Editing a minibinder against an Asgard ArsR family regulator

The target, an ArsR family transcriptional regulator from the Asgard group, or possibly one domain of it: MPGMKEKLDRSEAILKKKRNTRQGLKMRNKILKYLFEAETHRATAPEIAENIDESYRVVTYHLSNMLQEKVVEKEKHSHINIWKITGLGQQTIRKWIEQNSKKD

The starting design, a 92-residue minibinder: SEEEVRRAREIVRRRAEERREDYIEILLDAVGPGAAEKLARGEITEEEVEERAKEGARELILAILRKRGLEAPPEDKMQELVAESVAFLLEQ

Predicted starting complex, target first:
Amino acid sequence: MPGMKEKLDRSEAILKKKRNTRQGLKMRNKILKYLFEAETHRATAPEIAENIDESYRVVTYHLSNMLQEKVVEKEKHSHINIWKITGLGQQTIRKWIEQNSKKD
Amino acid sequence: SEEEVRRAREIVRRRAEERREDYIEILLDAVGPGAAEKLARGEITEEEVEERAKEGARELILAILRKRGLEAPPEDKMQELVAESVAFLLEQ
């Protein structure tokens, strides 16, 4: 059975993950950019995670929040979720891409 | 070619070793929440669990290979890779 120290260690890991708010915004833009540039504007979460070189758990966490914000949609095909960037998501990432190109 | 399939198998195995816990979660998401309890109640079969895990492993393998610009192996070899990946990830 896990002891008190193990429970505290898990809590600290959760807090460290939450402190990465600036990292969270960067993560969402990486996900949106990947989906925007994909041939069909669609991808599975494993595909996204592998291609942006991030953990599956982090990617699915952000996809869920982005679903609530309506910047992505979720389609279930058999037992696999397919994520699609929405028009709102495209507007968001298009503006971000334009701003970053001007900084170069 | 047979060399390309051997290379794909090695790449998939190495990546699964590097990210075992992350990739186990992919398979479990495909299987669905509460699968162990559903199995015990007879609501799903072991065959259904295995098939769903294979769906997850297929998407995982395709993601790994696509990132590296590699084509998917022929279907018969893909099914072997899928089965091998499920076994590697879920058996400890």

The site on the target includes an acidic stretch with Glu47, Glu50, Asp53 and Glu54, the rings of Pro46 and Tyr56, the positive charge of Arg57, and a patch running from Ser78 to Ile80. The binder meets it with its first, second and fourth helices and a loop. All structures and outcomes here are predictions from a model, and none has been checked by experiment. Each candidate is an edit of the current lead, initially the starting design, and is compared with it.

The first candidate changes Arg15 to His in the binder's first helix, where the arginine forms salt bridges with the target's Glu50 and Asp53. Predicted affinity decreases sharply. Histidine packs and hydrogen-bonds against Glu50, but the bridges are gone. The binder's Arg19 also loses Asp53 and its Tyr23 loses Glu50, although its Lys67 picks up Asp53. A short, mostly neutral ring seems a poor substitute for a long cation here.

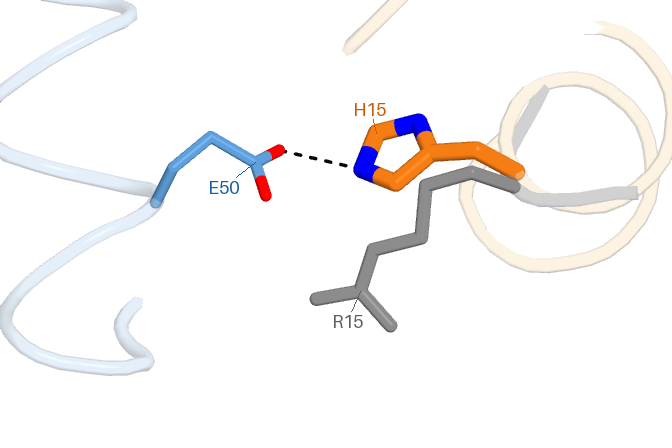
Arg15 to His beside the target's Glu50, with the old side chain in gray, the new one in orange and target residues in blue. Only one of the repeated predictions is pictured each time, with dashes for its possible hydrogen bonds; the description keeps to bonds found in a majority of the models.

In the second helix, Ile26 rests against the target's Pro46 and Tyr56. With Ile26 to Tyr, predicted affinity decreases. Tyrosine keeps both partners, but the binder's Glu55 stops packing on the target's His79, and its Lys67 loses a hydrogen bond to the target backbone. The larger ring may nudge the fourth helix out of position.

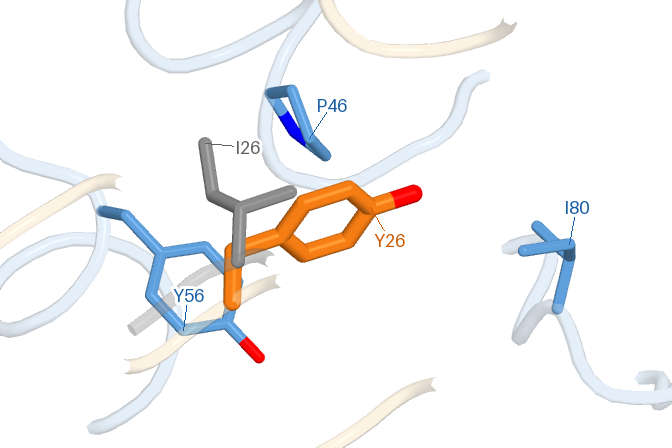
Ile26 to Tyr, with the target's Pro46, Tyr56 and Ile80.

Next comes Arg19 to Ile. This loop arginine makes a salt bridge with the target's Asp53 and a hydrogen bond to the backbone of Glu54. The result is a large decrease in predicted affinity. Isoleucine only grazes Glu50, and the binder's Tyr23 loses its bond to that residue. New packing appears on the target's Leu8, Ile14 and Pro46, but apparently cannot replace the polar contacts.

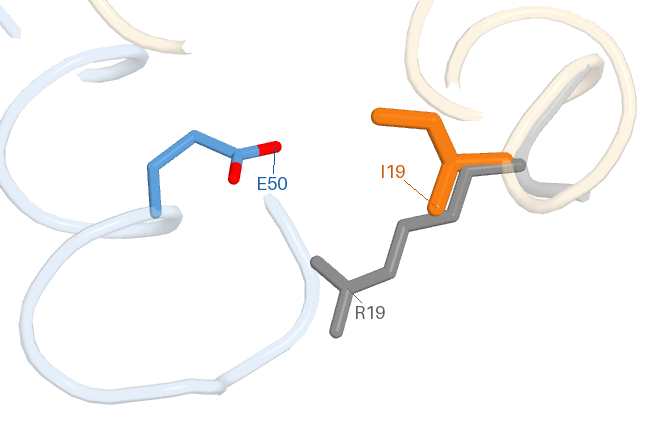
Arg19 to Ile, near the target's Glu50.

Lys67, in the fourth helix, lies against the target's Glu50 and Asn51 and hydrogen-bonds to the Glu50 backbone. When a candidate changes Lys67 to Glu, predicted affinity decreases steeply, and the model cannot place the binder with confidence. Repulsion from the target's acidic stretch is a plausible cause.

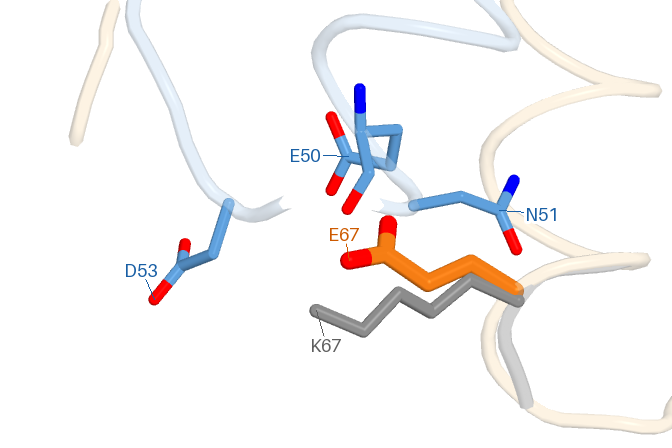
Lys67 to Glu, overlaid on the lead's pose with the target's Glu50, Asn51 and Asp53.

Arg19 to His puts a polar ring in place of the arginine that holds the target's Asp53 and Glu54 backbone. Predicted affinity decreases greatly. No reliable pose emerges, so there are no new contacts to read, but histidine probably lacks the reach and steady charge to do the same job.

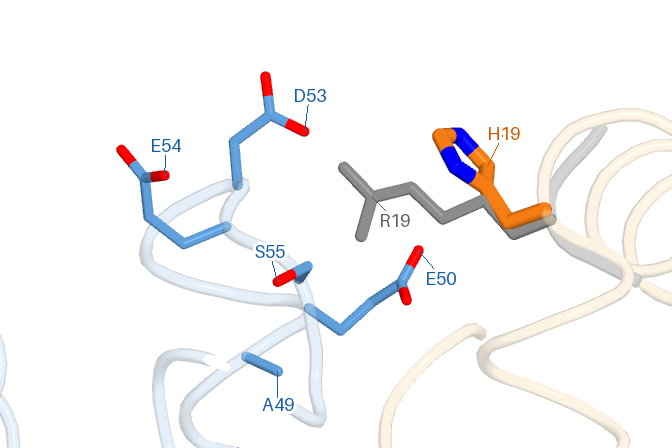
Arg19 to His, overlaid on the lead's pose with target residues including Glu50, Asp53 and Glu54.

Arg19 to Ala trims that same link to Asp53 and Glu54 down to a methyl group. A large decrease in predicted affinity follows. Alanine has no stable contact with the target, and the binder's Tyr23 lets go of Glu50, despite a new bridge from its Lys67 to Asp53 and packing on the target's Leu8 and Ile14. Since alanine adds no bulk, the missing arginine itself looks like the problem.

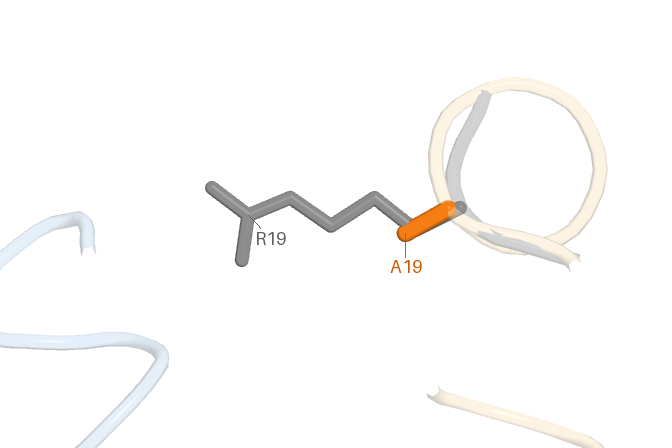
Arg19 to Ala, with no target residue close enough to draw.

At another edge of the site, the binder's Glu55 hydrogen-bonds to the target's Ser78 and the backbone of His79, while packing on His79 and Ile80. For Glu55 to Tyr, predicted affinity decreases by a wide margin. Tyrosine merely leans on Ser78, though the binder's Glu91 gains a distant salt bridge with the target's Lys7. The ring likely cannot reproduce the carboxylate's hydrogen-bonding geometry.

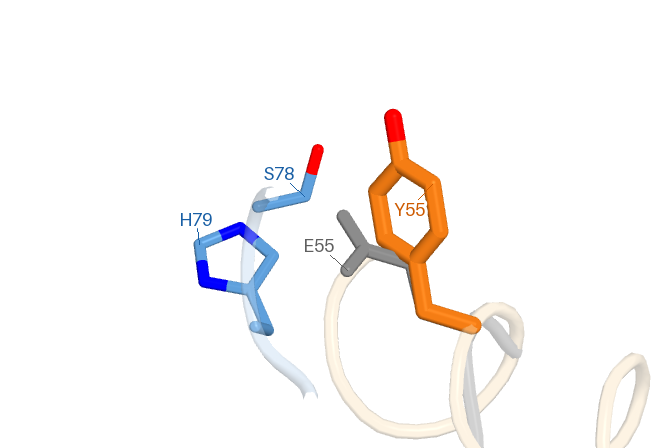
Glu55 to Tyr, with the target's Ser78 and His79.

Glu55 to Ile brings a smaller, branched side chain to the glutamate's place against the target's Ser78, His79 and Ile80. Predicted affinity again decreases sharply. Only packing on His79 survives. Both replacements lose the hydrogen bonds, suggesting that this patch needs a well-placed acceptor as well as a surface to touch.

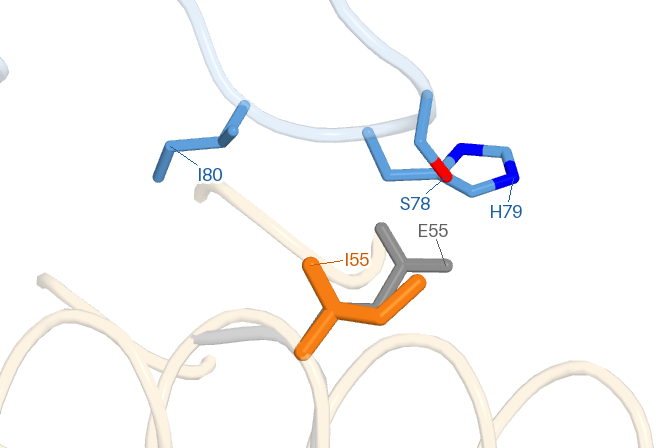
Glu55 to Ile, with the target's Ser78, His79 and Ile80.

The next candidate changes Lys67 to Phe, where lysine packs on the target's Glu50 and Asn51 and bonds to the backbone. Here predicted affinity decreases. Phenylalanine keeps the packing without the hydrogen bond, while the binder's Glu59 loses the target's Thr44 and its Arg66 loses a salt bridge to Glu47. The penalty is milder than with glutamate, consistent with this acidic surface preferring positive to neutral, and neutral to negative.

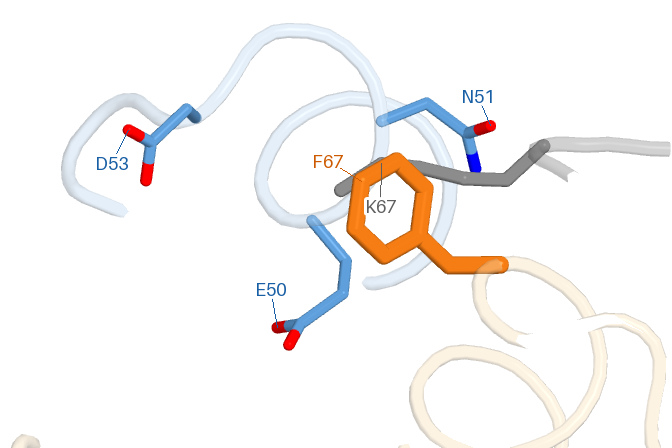
Lys67 to Phe, with the target's Glu50, Asn51 and Asp53.

Ile64 to Asp alters a fourth-helix residue that packs against the target's Glu50. Predicted affinity decreases heavily, and the binder's placement becomes uncertain. The edit probably forces like charges together, and may also disturb the binder's own hydrophobic packing.

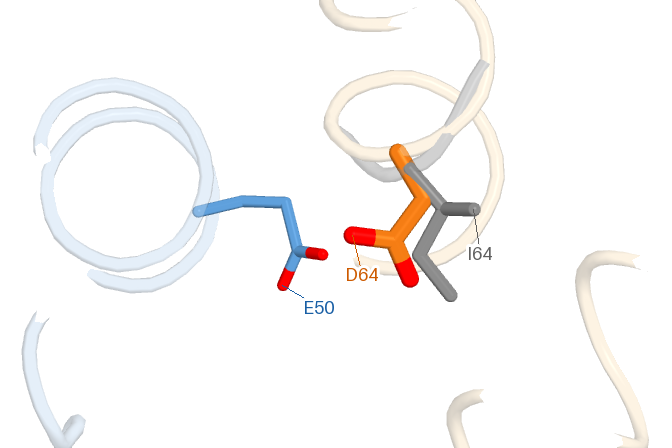
Ile64 to Asp, overlaid on the lead's pose with the target's Glu50.

The binder's Asp22 sits against the target's Ser55 and Tyr56 and hydrogen-bonds to the backbone of Tyr56 and Arg57. Changing Asp22 to Ile brings a large decrease in predicted affinity, with no trustworthy pose. Backbone NH groups at the start of a helix often favor a carboxylate partner, and isoleucine would leave them unsatisfied.

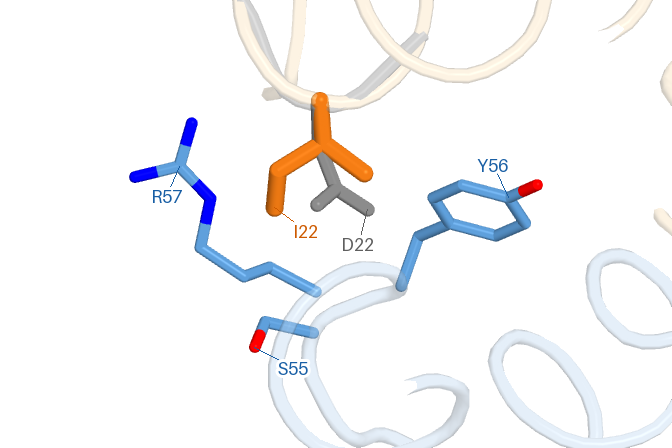
Asp22 to Ile, overlaid on the lead's pose with the target's Ser55, Tyr56 and Arg57.

Ala63 to Leu enlarges a binder residue that touches the target's Pro46, Glu47 and Glu50. This candidate's predicted affinity decreases. Leucine keeps Pro46 and Glu47 but loses Glu50. The binder's Glu59 gains a hydrogen bond to Thr44, while its Glu55 loses its hold on Ser78 and His79. The added bulk may lever the helix away from that patch.

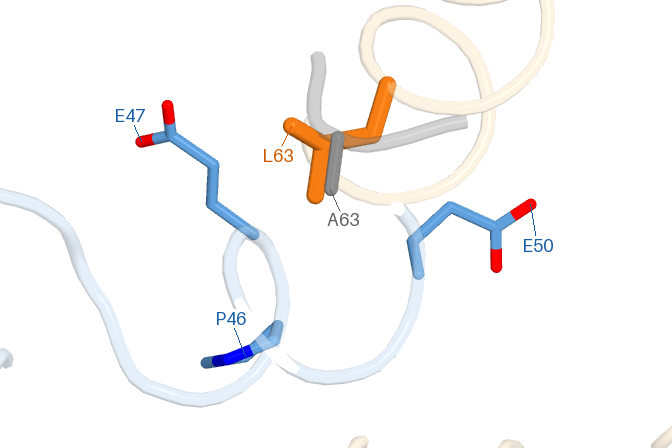
Ala63 to Leu, with the target's Pro46, Glu47 and Glu50.

Asp22 to His places a polar ring where aspartate bonds to the backbone of the target's Tyr56 and Arg57. Predicted affinity decreases drastically, and the model settles on no convincing arrangement. Taken with isoleucine, this suggests that the position needs aspartate's compact shape or charge, beyond simple polarity.

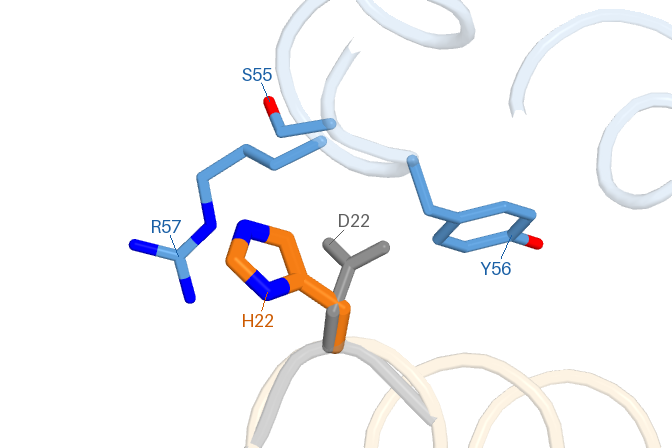
Asp22 to His, overlaid on the lead's pose with the target's Ser55, Tyr56 and Arg57.

Farther along the second helix, Asp29 packs against and hydrogen-bonds to the target's Tyr56. Asp29 to Val produces a steep decrease in predicted affinity and leaves the pose in doubt. Valine cannot make that bond, and its branched shape is less suited to a helix, so either effect could contribute.

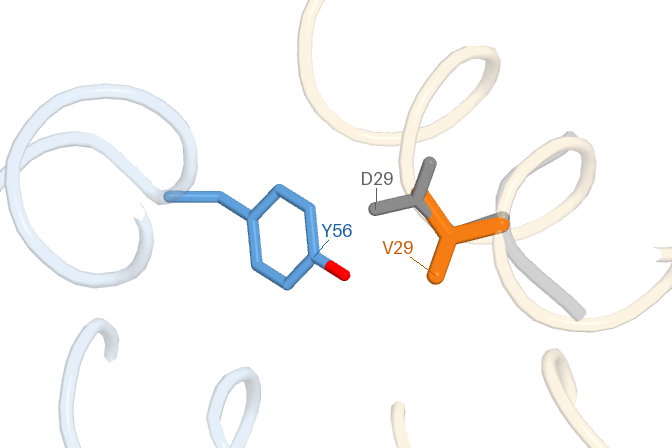
Asp29 to Val, overlaid on the lead's pose with the target's Tyr56.

Glu25 to Gln removes the charge from a binder residue that packs on the target's Tyr56 and Arg57 and forms a salt bridge with the latter. Predicted affinity increases, and this candidate becomes the current lead. Glutamine keeps the packing and gives up the bridge, so the contacts alone do not explain the gain. Perhaps less negative charge helps near a largely acidic site.

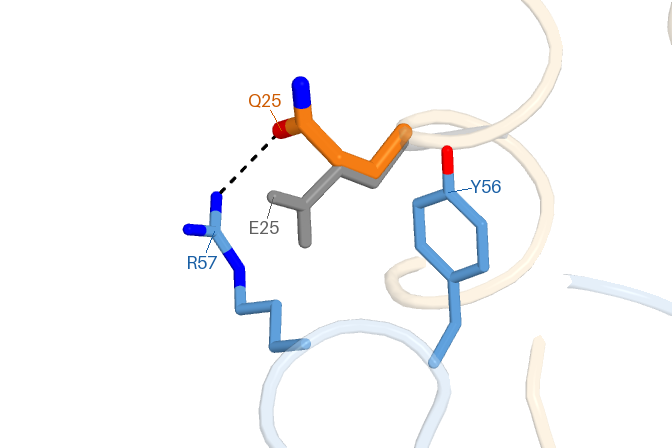
Glu25 to Gln, with the target's Tyr56 and Arg57.

With Gln25 carried forward, Arg19 to Asn puts a short amide at the position that reaches the target's Asp53 and Glu54. Against the current lead, predicted affinity decreases. Asparagine finds no lasting contact. The binder's Lys67 gains a bridge to Asp53, but its Arg15 loses one, and its Asp22 loses the Arg57 backbone. Like the other replacements here, asparagine appears to lack the necessary length and charge.

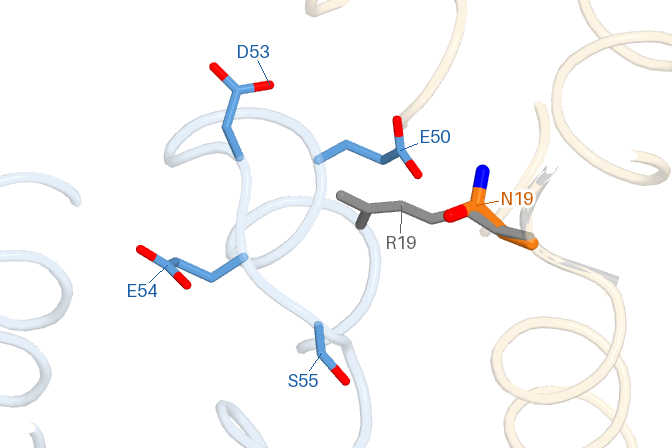
Arg19 to Asn, with the target's Glu50, Asp53, Glu54 and Ser55.

Also built on the Gln25 lead, Arg66 to Lys changes a fourth-helix residue that packs on the target's Glu47 and forms a salt bridge with it. The outcome is an increase in predicted affinity, making this the current lead. Lysine keeps both interactions. Elsewhere, the binder's Arg15 loses Asp53, its Asp22 loses the Arg57 backbone, and its Gln25 stops packing on Arg57. The contacts offer no clear reason for the gain.

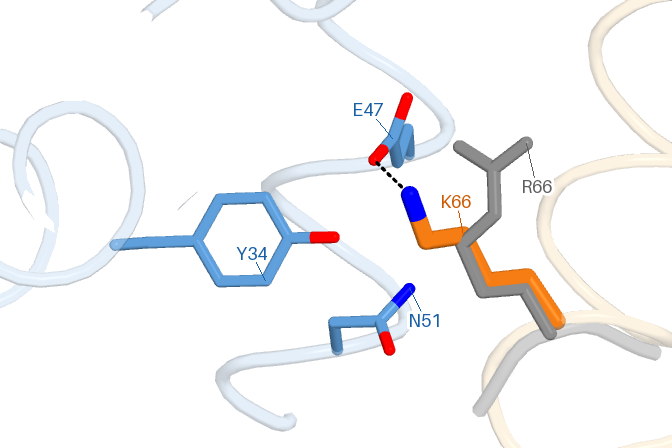
Arg66 to Lys, with the target's Tyr34, Glu47 and Asn51.

The best design overall combines Glu25 to Gln with Arg66 to Lys. Its predicted affinity is far higher than the starting design's, and its interface is modelled with confidence.

The final sequence: SEEEVRRAREIVRRRAEERREDYIQILLDAVGPGAAEKLARGEITEEEVEERAKEGARELILAILKKRGLEAPPEDKMQELVAESVAFLLEQ

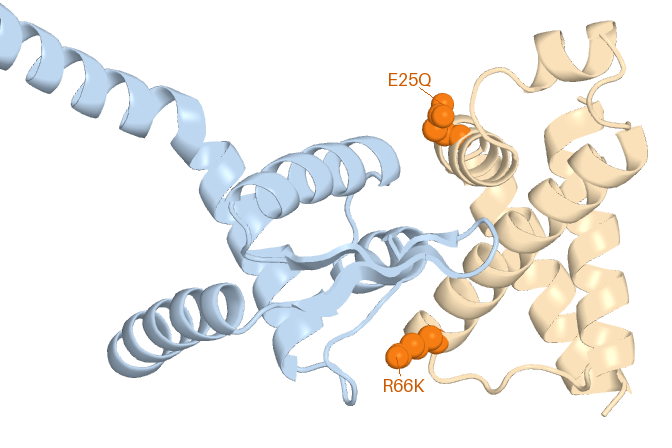
The final complex, with the target in pale blue, the binder in pale orange and the edited side chains, Gln25 and Lys66, as orange spheres.

For this target, the predictions favor long, positive side chains facing the acidic stretch. In the final design, the binder's Arg15 and Arg19 pair with Glu50, Arg19 also holds Asp53 and the Glu54 backbone, Lys66 pairs with Glu47, and Lys67 bonds to the Asn51 backbone. They also favor precisely placed carboxylates on the binder: Asp22 at the target's Ser55 and Tyr56, Asp29 at Tyr56, and Glu55 at Ser78 and His79. At binder position 25, neutral glutamine is preferred and still hydrogen-bonds to the target's Arg57.

Between these polar anchors, the models favor modest nonpolar side chains, with the binder's Ile26 and Ala63 against Pro46 and its Ile64 against Glu50. They argue against extra bulk at binder positions 26 and 63, negative charge at 64 and 67, shorter uncharged residues at 15 and 19, and trading the anchoring carboxylates for rings or hydrophobic groups.